Mutating a helical minibinder against a cyanobacterial sigma-70 protein

The starting design was a 71-residue minibinder with two helices, modelled against an RNA polymerase sigma-70 region 1.2 domain-containing protein from Cyanophyceae.

Target sequence: MKKATVPSTDYVKTYLKEIGRVPRLTHEQEITYGKAVQRLVELENLRENLREDTDHPVDQEAWAAAANLTVKELTHHLRAGTAAKTKMVEANLRLVVSIAKKYLNRNIELLDLIQEGTIGLQRGVEKFDPLNNSPDRKAREIARKAIQALRFC

Starting binder sequence: SKEKEIKKIKKRIKFLDELLEKIDKHAEKKKKEYEKGNIVAAYYYLGFLIFKIMVEIAKEKLEKKLKKLEK

Predicted complex (target, then binder):
């Protein structure tokens, strides 16, 4: 079967209930997560600059040294930034679903599109640099990949 | 009937247009916050743009189906 048909509005209701459990970010959380993500993006850009200079894999000791951090501090910032991205994606999904909620009832195709867009957002956020990348261009790239994935379902 | 199906499709297109309007409002708000230096807003803006494109594709499919039926 090329694509599974979701059988009922009960599936849509279950999805909406699960999304409804994701808390909104407070203003303080947005500030904290923004700083953590900005730090992560800066560190990832530093690693890429090091890789281009040497054309060799960059180990964590070299990366940490270049950032004037211990390896432990580097790992903390990488973990904190990654966790912050996850929390922002979850909150973004909550907001999208709250907007789309009344349009999802008996519209299983729209639910599939939102789910594929969610997967695309989660994957695309990993390599999105808000300081250097255009959100518009990145969105088109992510959507193209999500559409391709939907055709295989 | 053919007329029933056309009416159903037109109603669904109207629903998607209303959804796109709401997505655009939220996207524009986040775009302005991002332009002022709010990095978190950039991620929200990206999310709304992706979902806008996905809904636009759903609308395009319905419009093509409608065009076939109205021939």
């Amino acid at each position: 079967m090329k694509k599974a048909t979701v059988p009922s509005t009960d599936y849509v209701k279950t999805y909406l209930k699960e999304i409804g459990r994701v808390p909104r970010l407070t203003h303080e959380q947005e500030i904290t997560y923004g700083k953590a993500v900005q730090r992560l993006v800066e560190l990832e850009n530093l690693r890429e600059n090091l890789r281009e200079d040497t054309d060799h894999p960059v180990d964590q000791e070299a990366w940490a040294a270049a950032a004037n951090l211990t390896v432990k501090e580097l790992t903390h910032h990488l973990r904190a930034g990654t966790a912050a991205k996850t929390k922002m994606v979850e909150a973004n999904l909550r907001l999208v679903v709250s907007i789309a909620k009344k349009y999802l009832n008996r519209n299983i195709e729209l639910l599939d599109l939102i789910q594929e867009g969610t997967i695309g957002l989660q994957r695309g956020v990993e390599k999105f640099d808000p300081l250097n990348n255009s959100p518009d261009r990145k969105a088109r790239e992510i959507a193209r990949k999500a559409i391709q994935a939907l055709r295989f379902c | 009937s053919k007329e029933k199906e056309i009416k159903k499709i037109k109603k669904r297109i109207k629903f998607l247009d209303e959804l796109l309007e709401k997505i655009d409002k939220h996207a524009e708000k986040k775009k302005k916050e991002y332009e002022k230096g709010n990095i978190v807003a950039a991620y929200y803006y990206l999310g709304f743009l992706i979902f806008k494109i996905m809904v636009e594709i759903a609308k395009e499919k319905l419009e093509k189906k409608l065009k076939k039926l109205e021939k």

The binder's second helix supplied most of the interface, laying Y43, L46, F48, I50, F51 and M54 against a largely nonpolar, helical surface. Its first helix added contacts around target I99 and Y103 and reached the target loop at P130.

All structures and outcomes here came from computational prediction, not from an assay. Each variant was made from the best design so far, called the baseline, and its mutations were carried forward only where stated. Because mutations came in groups, no effect could be assigned to one alone. Residues belong to the binder unless identified as the target's.

1. The first variant combined E18->V, Y34->L and M54->D. E18 had touched target Y103, Y34 had hydrogen-bonded to the backbone of target P130, and M54 had lain among target L113, A143, A146 and I147. The prediction was that these mutations might render the binder far less potent at binding than the baseline. No reliable placement emerged, plausibly because burying aspartate among nonpolar side chains strips water from an unpaired charge.

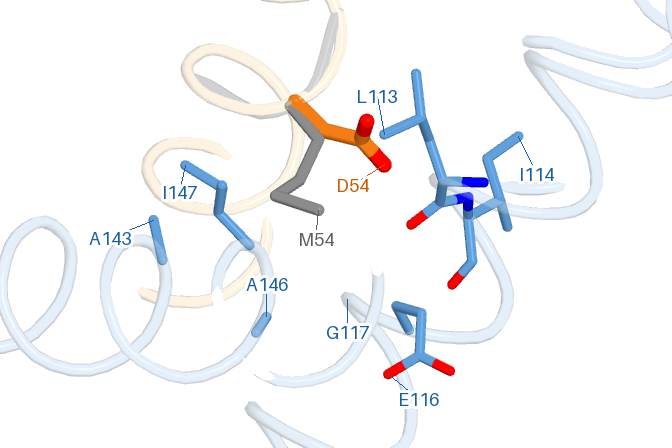
M54->D is overlaid on the earlier pose near target L113, A143 and I147, with the old side chain gray, the new one orange and target residues blue. Throughout, dashed lines are the polar contacts of just the one model drawn; the discussion ignores those that don't recur across predictions.

2. I39->V, V40->Y and A42->G altered the start of the second helix. I39 had contacted target Q38, P130 and L131, V40 had met target E30 and M88, and A42 had grazed target F128 and P130. As a result of these mutations, predicted affinity decreased sharply. The bound arrangement was uncertain, though glycine may have loosened the helix.

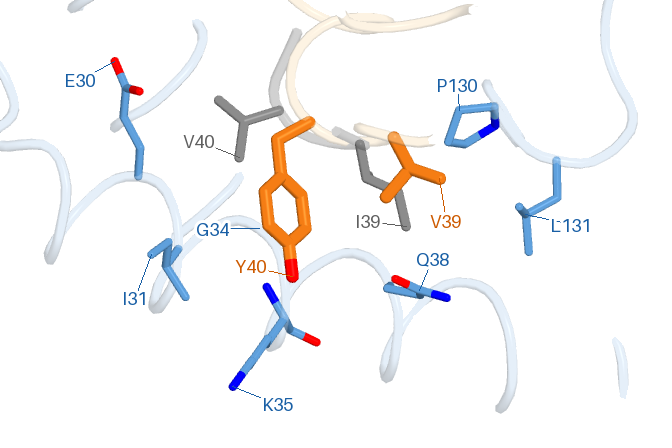
V40->Y and I39->V are shown with target E30, Q38, P130 and L131.

3. R12->K and F15->A in the first helix accompanied A58->Y in the second. R12 had lacked a steady partner, F15 had rested on target Y103, and A58 had scarcely reached target L113. When these mutations were introduced, the modelled complex was tighter, and the variant became the baseline. K12 formed a salt bridge with target E109, and A15 still touched target Y103. Y58 hydrogen-bonded to target N107 and lay against target E109 and L113, suggesting that its ring and hydroxyl suited this partly polar patch.

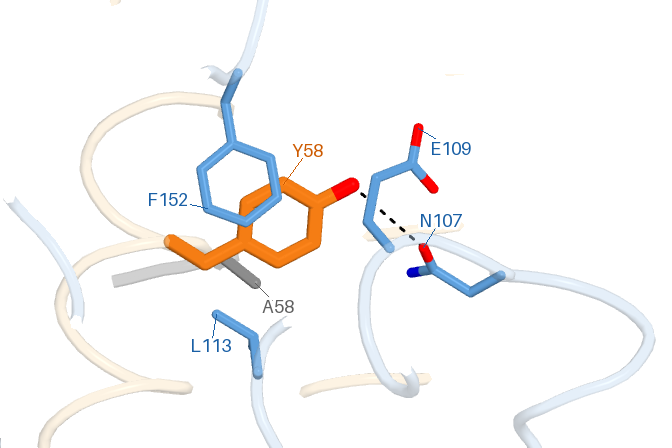
A58->Y is shown with target N107, E109 and L113.

4. Y43->V, I50->M and V55->Y all fell in the second helix. Y43 had nestled among target V37, M88, V125, F128 and P130, I50 had met target L121 and I142, and V55 had skimmed target L110 and L113. Computed affinity following these mutations turned out much lower. The binder could not be placed with confidence. Valine was probably too small to fill the space left by Y43.

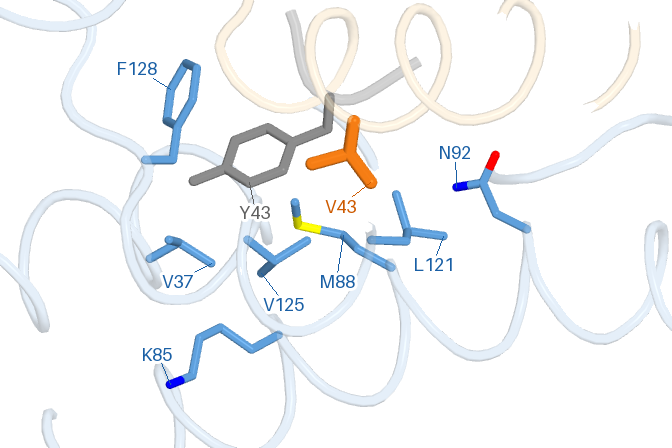
Y43->V is shown with target V37, M88, V125 and F128.

5. Next came K22->F, L49->E and Y58->K. K22 had sat near the like charge of target K102, L49 had touched target P135, D136 and A139, and Y58 had engaged target N107, E109 and L113. Once these mutations were introduced, the predicted interaction weakened greatly. F22 met target I99, E49 paired with target R140, and K58 bonded to the backbone of target E109, but L19 lost target I99 and A100. The new polar contacts apparently could not repay the lost nonpolar packing.

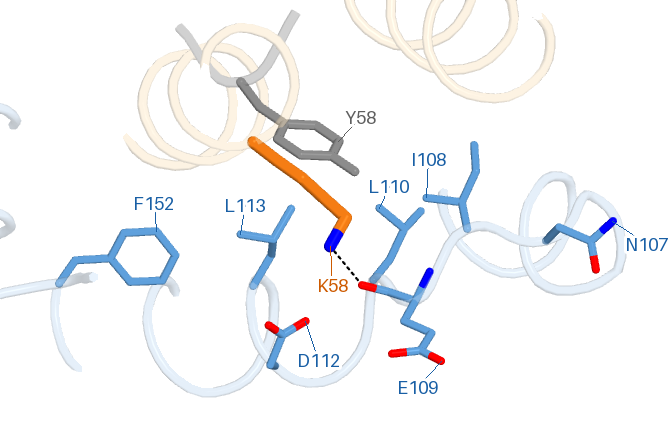
Y58->K is shown with target N107, E109 and L113.

6. K14->E, Y34->W and V40->F were tried together. K14 had made no lasting contact, Y34 had rested on target P130 and P135, and V40 had touched target E30 and M88. Modelling suggested that these mutations might make the binder more potent at binding, and all three entered the baseline. W34 kept the backbone hydrogen bond to target P130 and added target F128, while F40 extended to target L25 and Y33. E14 remained free, and K31 gained a salt bridge to target D136. The larger rings likely covered nonpolar surface more fully.

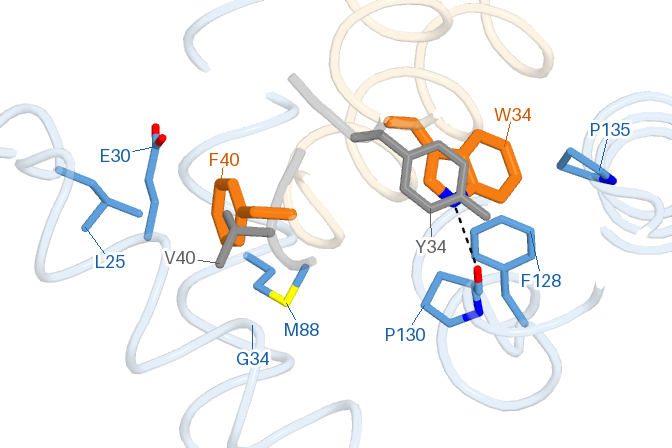
V40->F and Y34->W are shown with target L25, M88, F128 and P130.

7. L16->I, W34->F and F40->Y were chemically conservative. L16 had touched target N107 and L110, W34 target F128, P130 and P135, and F40 target L25, E30, Y33 and M88. As a result of the changes, expected affinity decreased. I16 only brushed target L110, F34 retained only its packing against target P130, and Y40 traded target L25 and Y33 for G34. Thinner packing and the missing tryptophan hydrogen bond were likely causes.

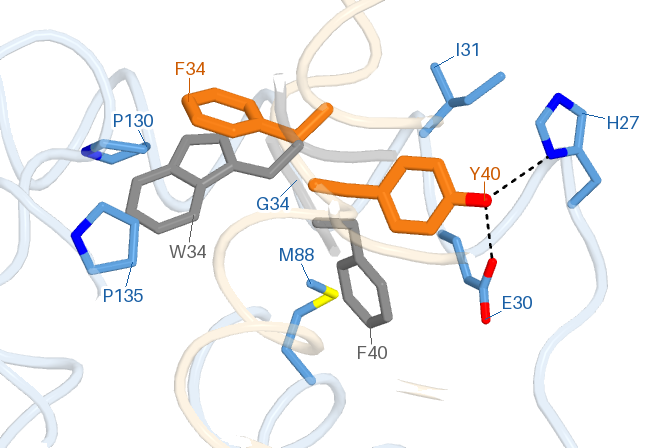
F40->Y and W34->F are shown with target E30, G34, M88 and P130.

8. F40->H, I50->V and K61->Q spanned the second helix. F40 had covered target L25 and M88, I50 had contacted target G117, L121, A143 and I147, and K61 had bonded to the backbone of target F152. When they were introduced, the predicted complex was much weaker. Its geometry was unresolved, but polar histidine and shorter valine may both have reduced hydrophobic burial.

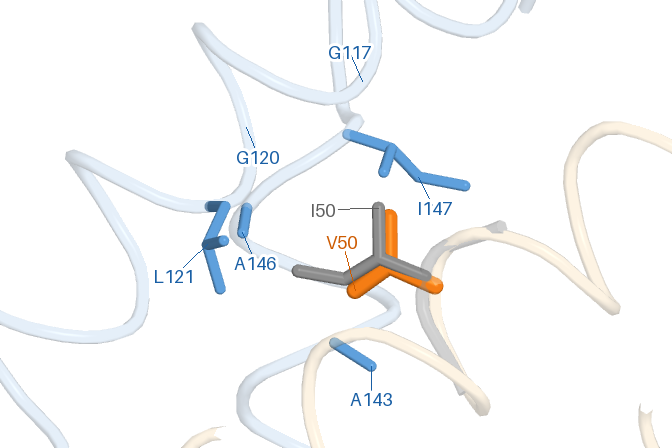
I50->V is overlaid on the earlier pose near target G117, L121, A143 and I147.

9. K11->S joined L46->Y and I50->L. K11 had grazed target R106, while L46 and I50 had shared target L121 and A143 at the center of the interface. Predicted affinity following these mutations turned out far lower. S11 had no steady partner, Y46 lost target L121 and gained target V125, and L50 exchanged target G117 for G124. K12 and L16 also lost contacts, suggesting that reshaping the center disturbed the fit farther away.

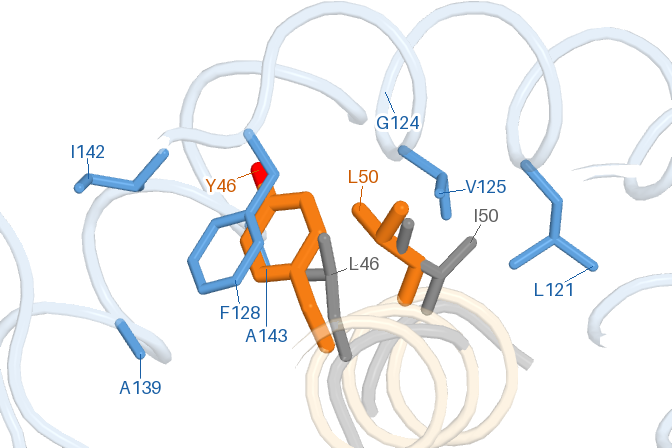
L46->Y and I50->L are shown with target L121, G124, V125 and A143.

10. Another variant carried W34->F, Y43->I and Y45->K. W34 and Y43 had both leaned on target F128 and P130, and Y45 had hydrogen-bonded to target D136. Once the mutations were in place, the modelled interaction weakened severely. No dependable structure resulted, although the loss of aromatic surface offered a plausible reason.

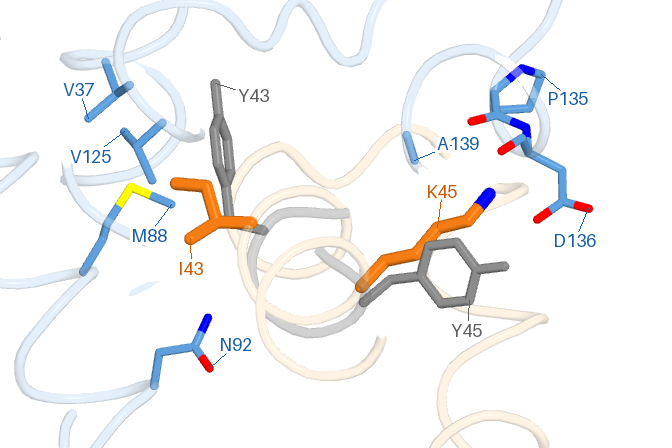
Y43->I and Y45->K are overlaid on the earlier pose near target V37, M88 and D136.

11. L16->E, K30->M and I50->F involved both helices. L16 had met target N107 and L110, K30 had skimmed target L95, and I50 had faced target G117, L121, A143 and I147. By prediction, these mutations might leave the binder far less potent at binding. New contacts could not be trusted, but phenylalanine may have crowded the center while glutamate put a charge beside target L110.

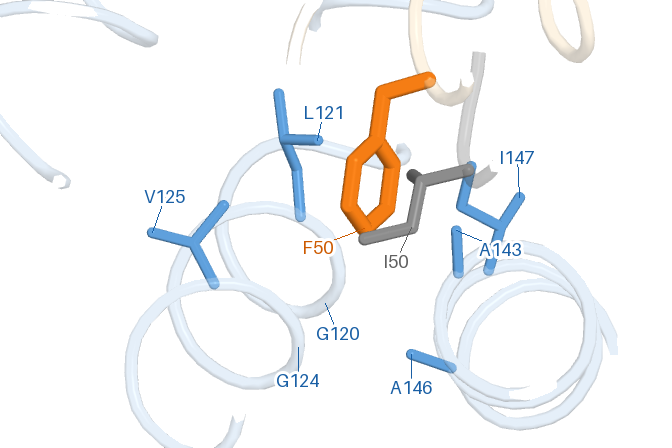
I50->F is shown with target L121, A143 and I147.

12. K12->T was combined with Y43->I and I50->L. K12 had engaged target R106, N107 and E109, Y43 had spanned target V37 to F128, and I50 had touched target L121 and I147. As a result of these mutations, computed affinity fell steeply, and no clear binding mode remained. Both second-helix mutations had appeared in earlier losses, suggesting that shape mattered there as well as hydrophobicity.

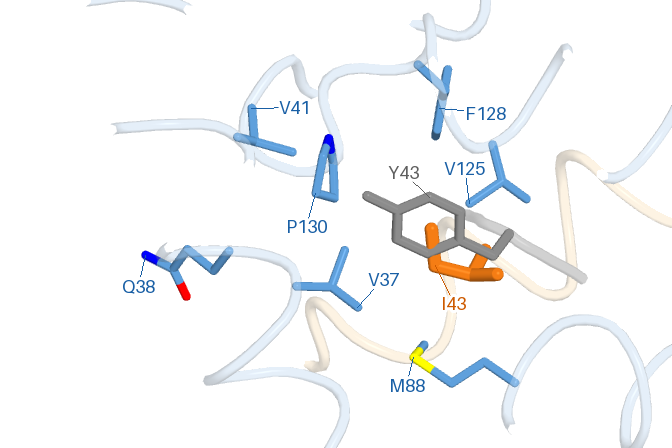
Y43->I is shown with target V37, M88, V125 and F128.

13. K12->R and Y58->A restored starting residues, alongside F40->I. K12 and Y58 had shared target N107 and E109, and F40 had reached target L25 and Y33. When these mutations were introduced, the modelled complex was weaker. R12 kept the salt bridge to target E109, but I40 lost target L25 and A58 only grazed target L113. The two missing rings probably accounted for the decline.

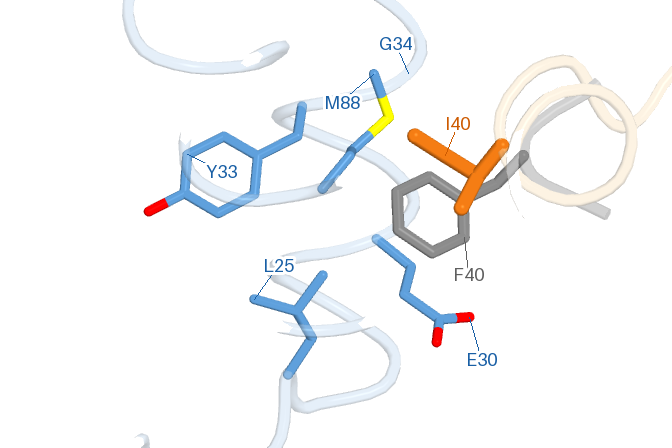
F40->I is shown with target L25, E30, Y33 and M88.

14. L19->K, F40->K and Y58->G followed. L19 had sat among target I99, A100, Y103 and L110, F40 against target L25 and M88, and Y58 against target N107, E109 and L113. Expected affinity after these mutations turned out far lower. The binder's position was indeterminate, perhaps because the lysines brought charge to nonpolar patches and glycine destabilized the helix.

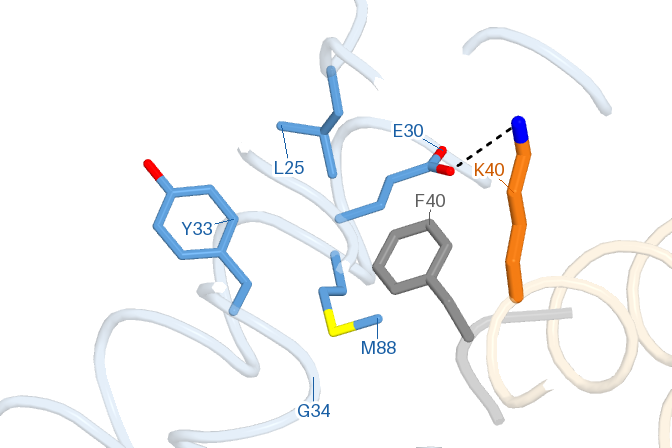
F40->K is shown with target L25, E30, Y33 and M88.

15. K11->E, A15->D and K22->N made the first helix more negative. K11 had brushed target R106, A15 had brushed target Y103 and N107, and K22 had lain by target K102 and Y103. Once they were introduced, the predicted interaction persisted essentially unaltered, and the baseline was retained. D15 formed a salt bridge with target R106, E18 formed one with target K102, and N22 hydrogen-bonded to target Y103. These contacts did not explain the tie, though competition from water may have offset them.

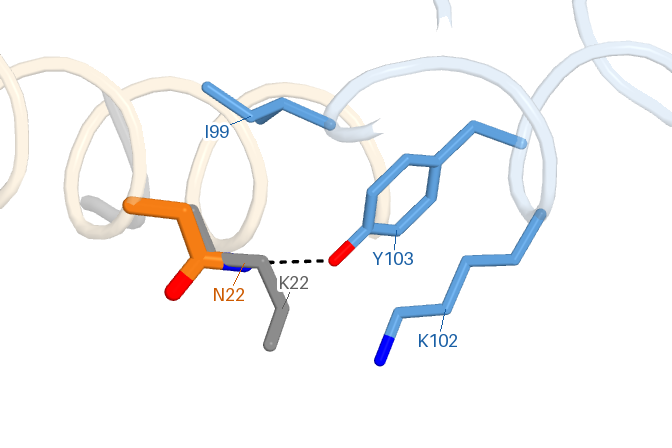
K22->N is shown with target I99, K102 and Y103.

16. L19->Y, L49->G and F51->L replaced hydrophobic residues. L19 had contacted target I99, A100, Y103 and L110, L49 target A139 and R140, and F51 target V96, A100 and I114. Computation indicated that the mutations might render the binder much less potent at binding. No convincing pose was found. Tyrosine may have been too bulky, while the smaller replacements may have left gaps.

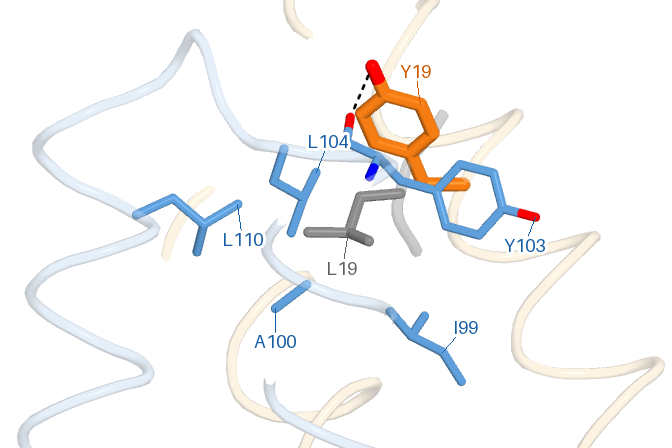
L19->Y is shown with target I99, A100, Y103 and L110.

17. W34->F was joined by V55->P and Y58->H. W34 had hydrogen-bonded to target P130, V55 had lightly touched target L110 and L113, and Y58 had bonded to target N107 and E109. As a result of these mutations, predicted affinity decreased greatly. The complex could not be modelled reliably. Proline, which lacks a backbone amide hydrogen, may have distorted the main binding helix.

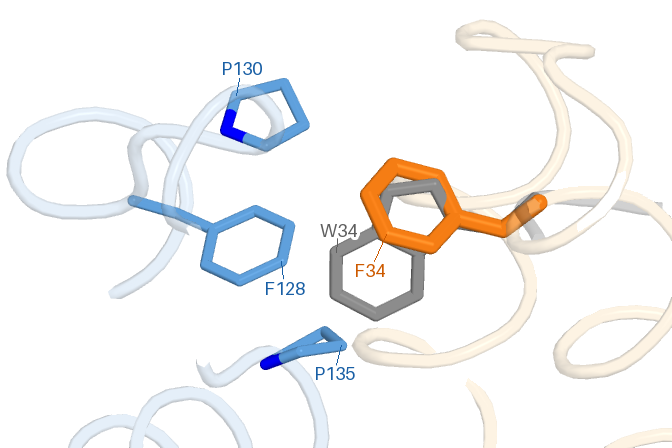
W34->F is overlaid on the earlier pose near target F128, P130 and P135.

The best design was variant 6, carrying R12->K, K14->E, F15->A, Y34->W, V40->F and A58->Y. It was predicted to bind far better than the starting design, with a confidently modelled interface.

Final binder sequence: SKEKEIKKIKKKIEALDELLEKIDKHAEKKKKEWEKGNIFAAYYYLGFLIFKIMVEIYKEKLEKKLKKLEK

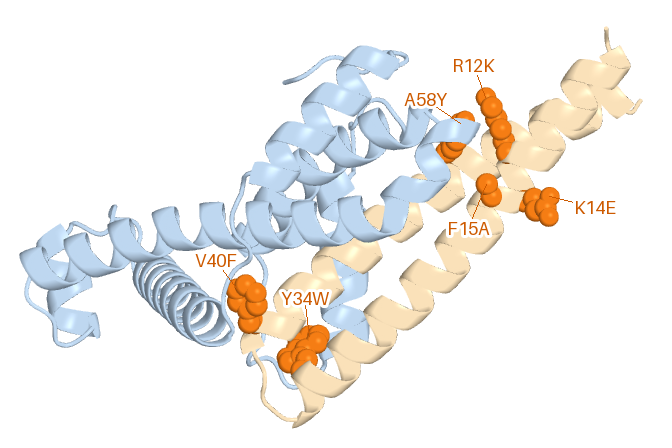
The whole final complex is shown with the target pale blue, the binder pale orange and the side chains that differ from the start as orange spheres.

The predictions favored a binder with a closely fitted hydrophobic center: Y43 among target V37, M88 and F128, L46 and I50 against target L121 and A143, and M54 beside target L113 and I147. L19, F48 and F51 covered the nonpolar stretch around target V96 to A100. Every variant that replaced Y43 or I50 fared far worse, although other mutations always came with them.

Toward the ends of the interface, the predictions favored large aromatic residues: tryptophan at 34 for the target P130 loop, phenylalanine at 40 for target L25 and Y33, and tyrosine at 58 for target N107 and L113, with a positive residue at 12 facing target E109. Extra salt bridges to target K102 and R106 brought no net predicted gain. The computed results argued against putting charge on nonpolar patches, reshaping the central side chains, or adding glycine or proline to the second helix.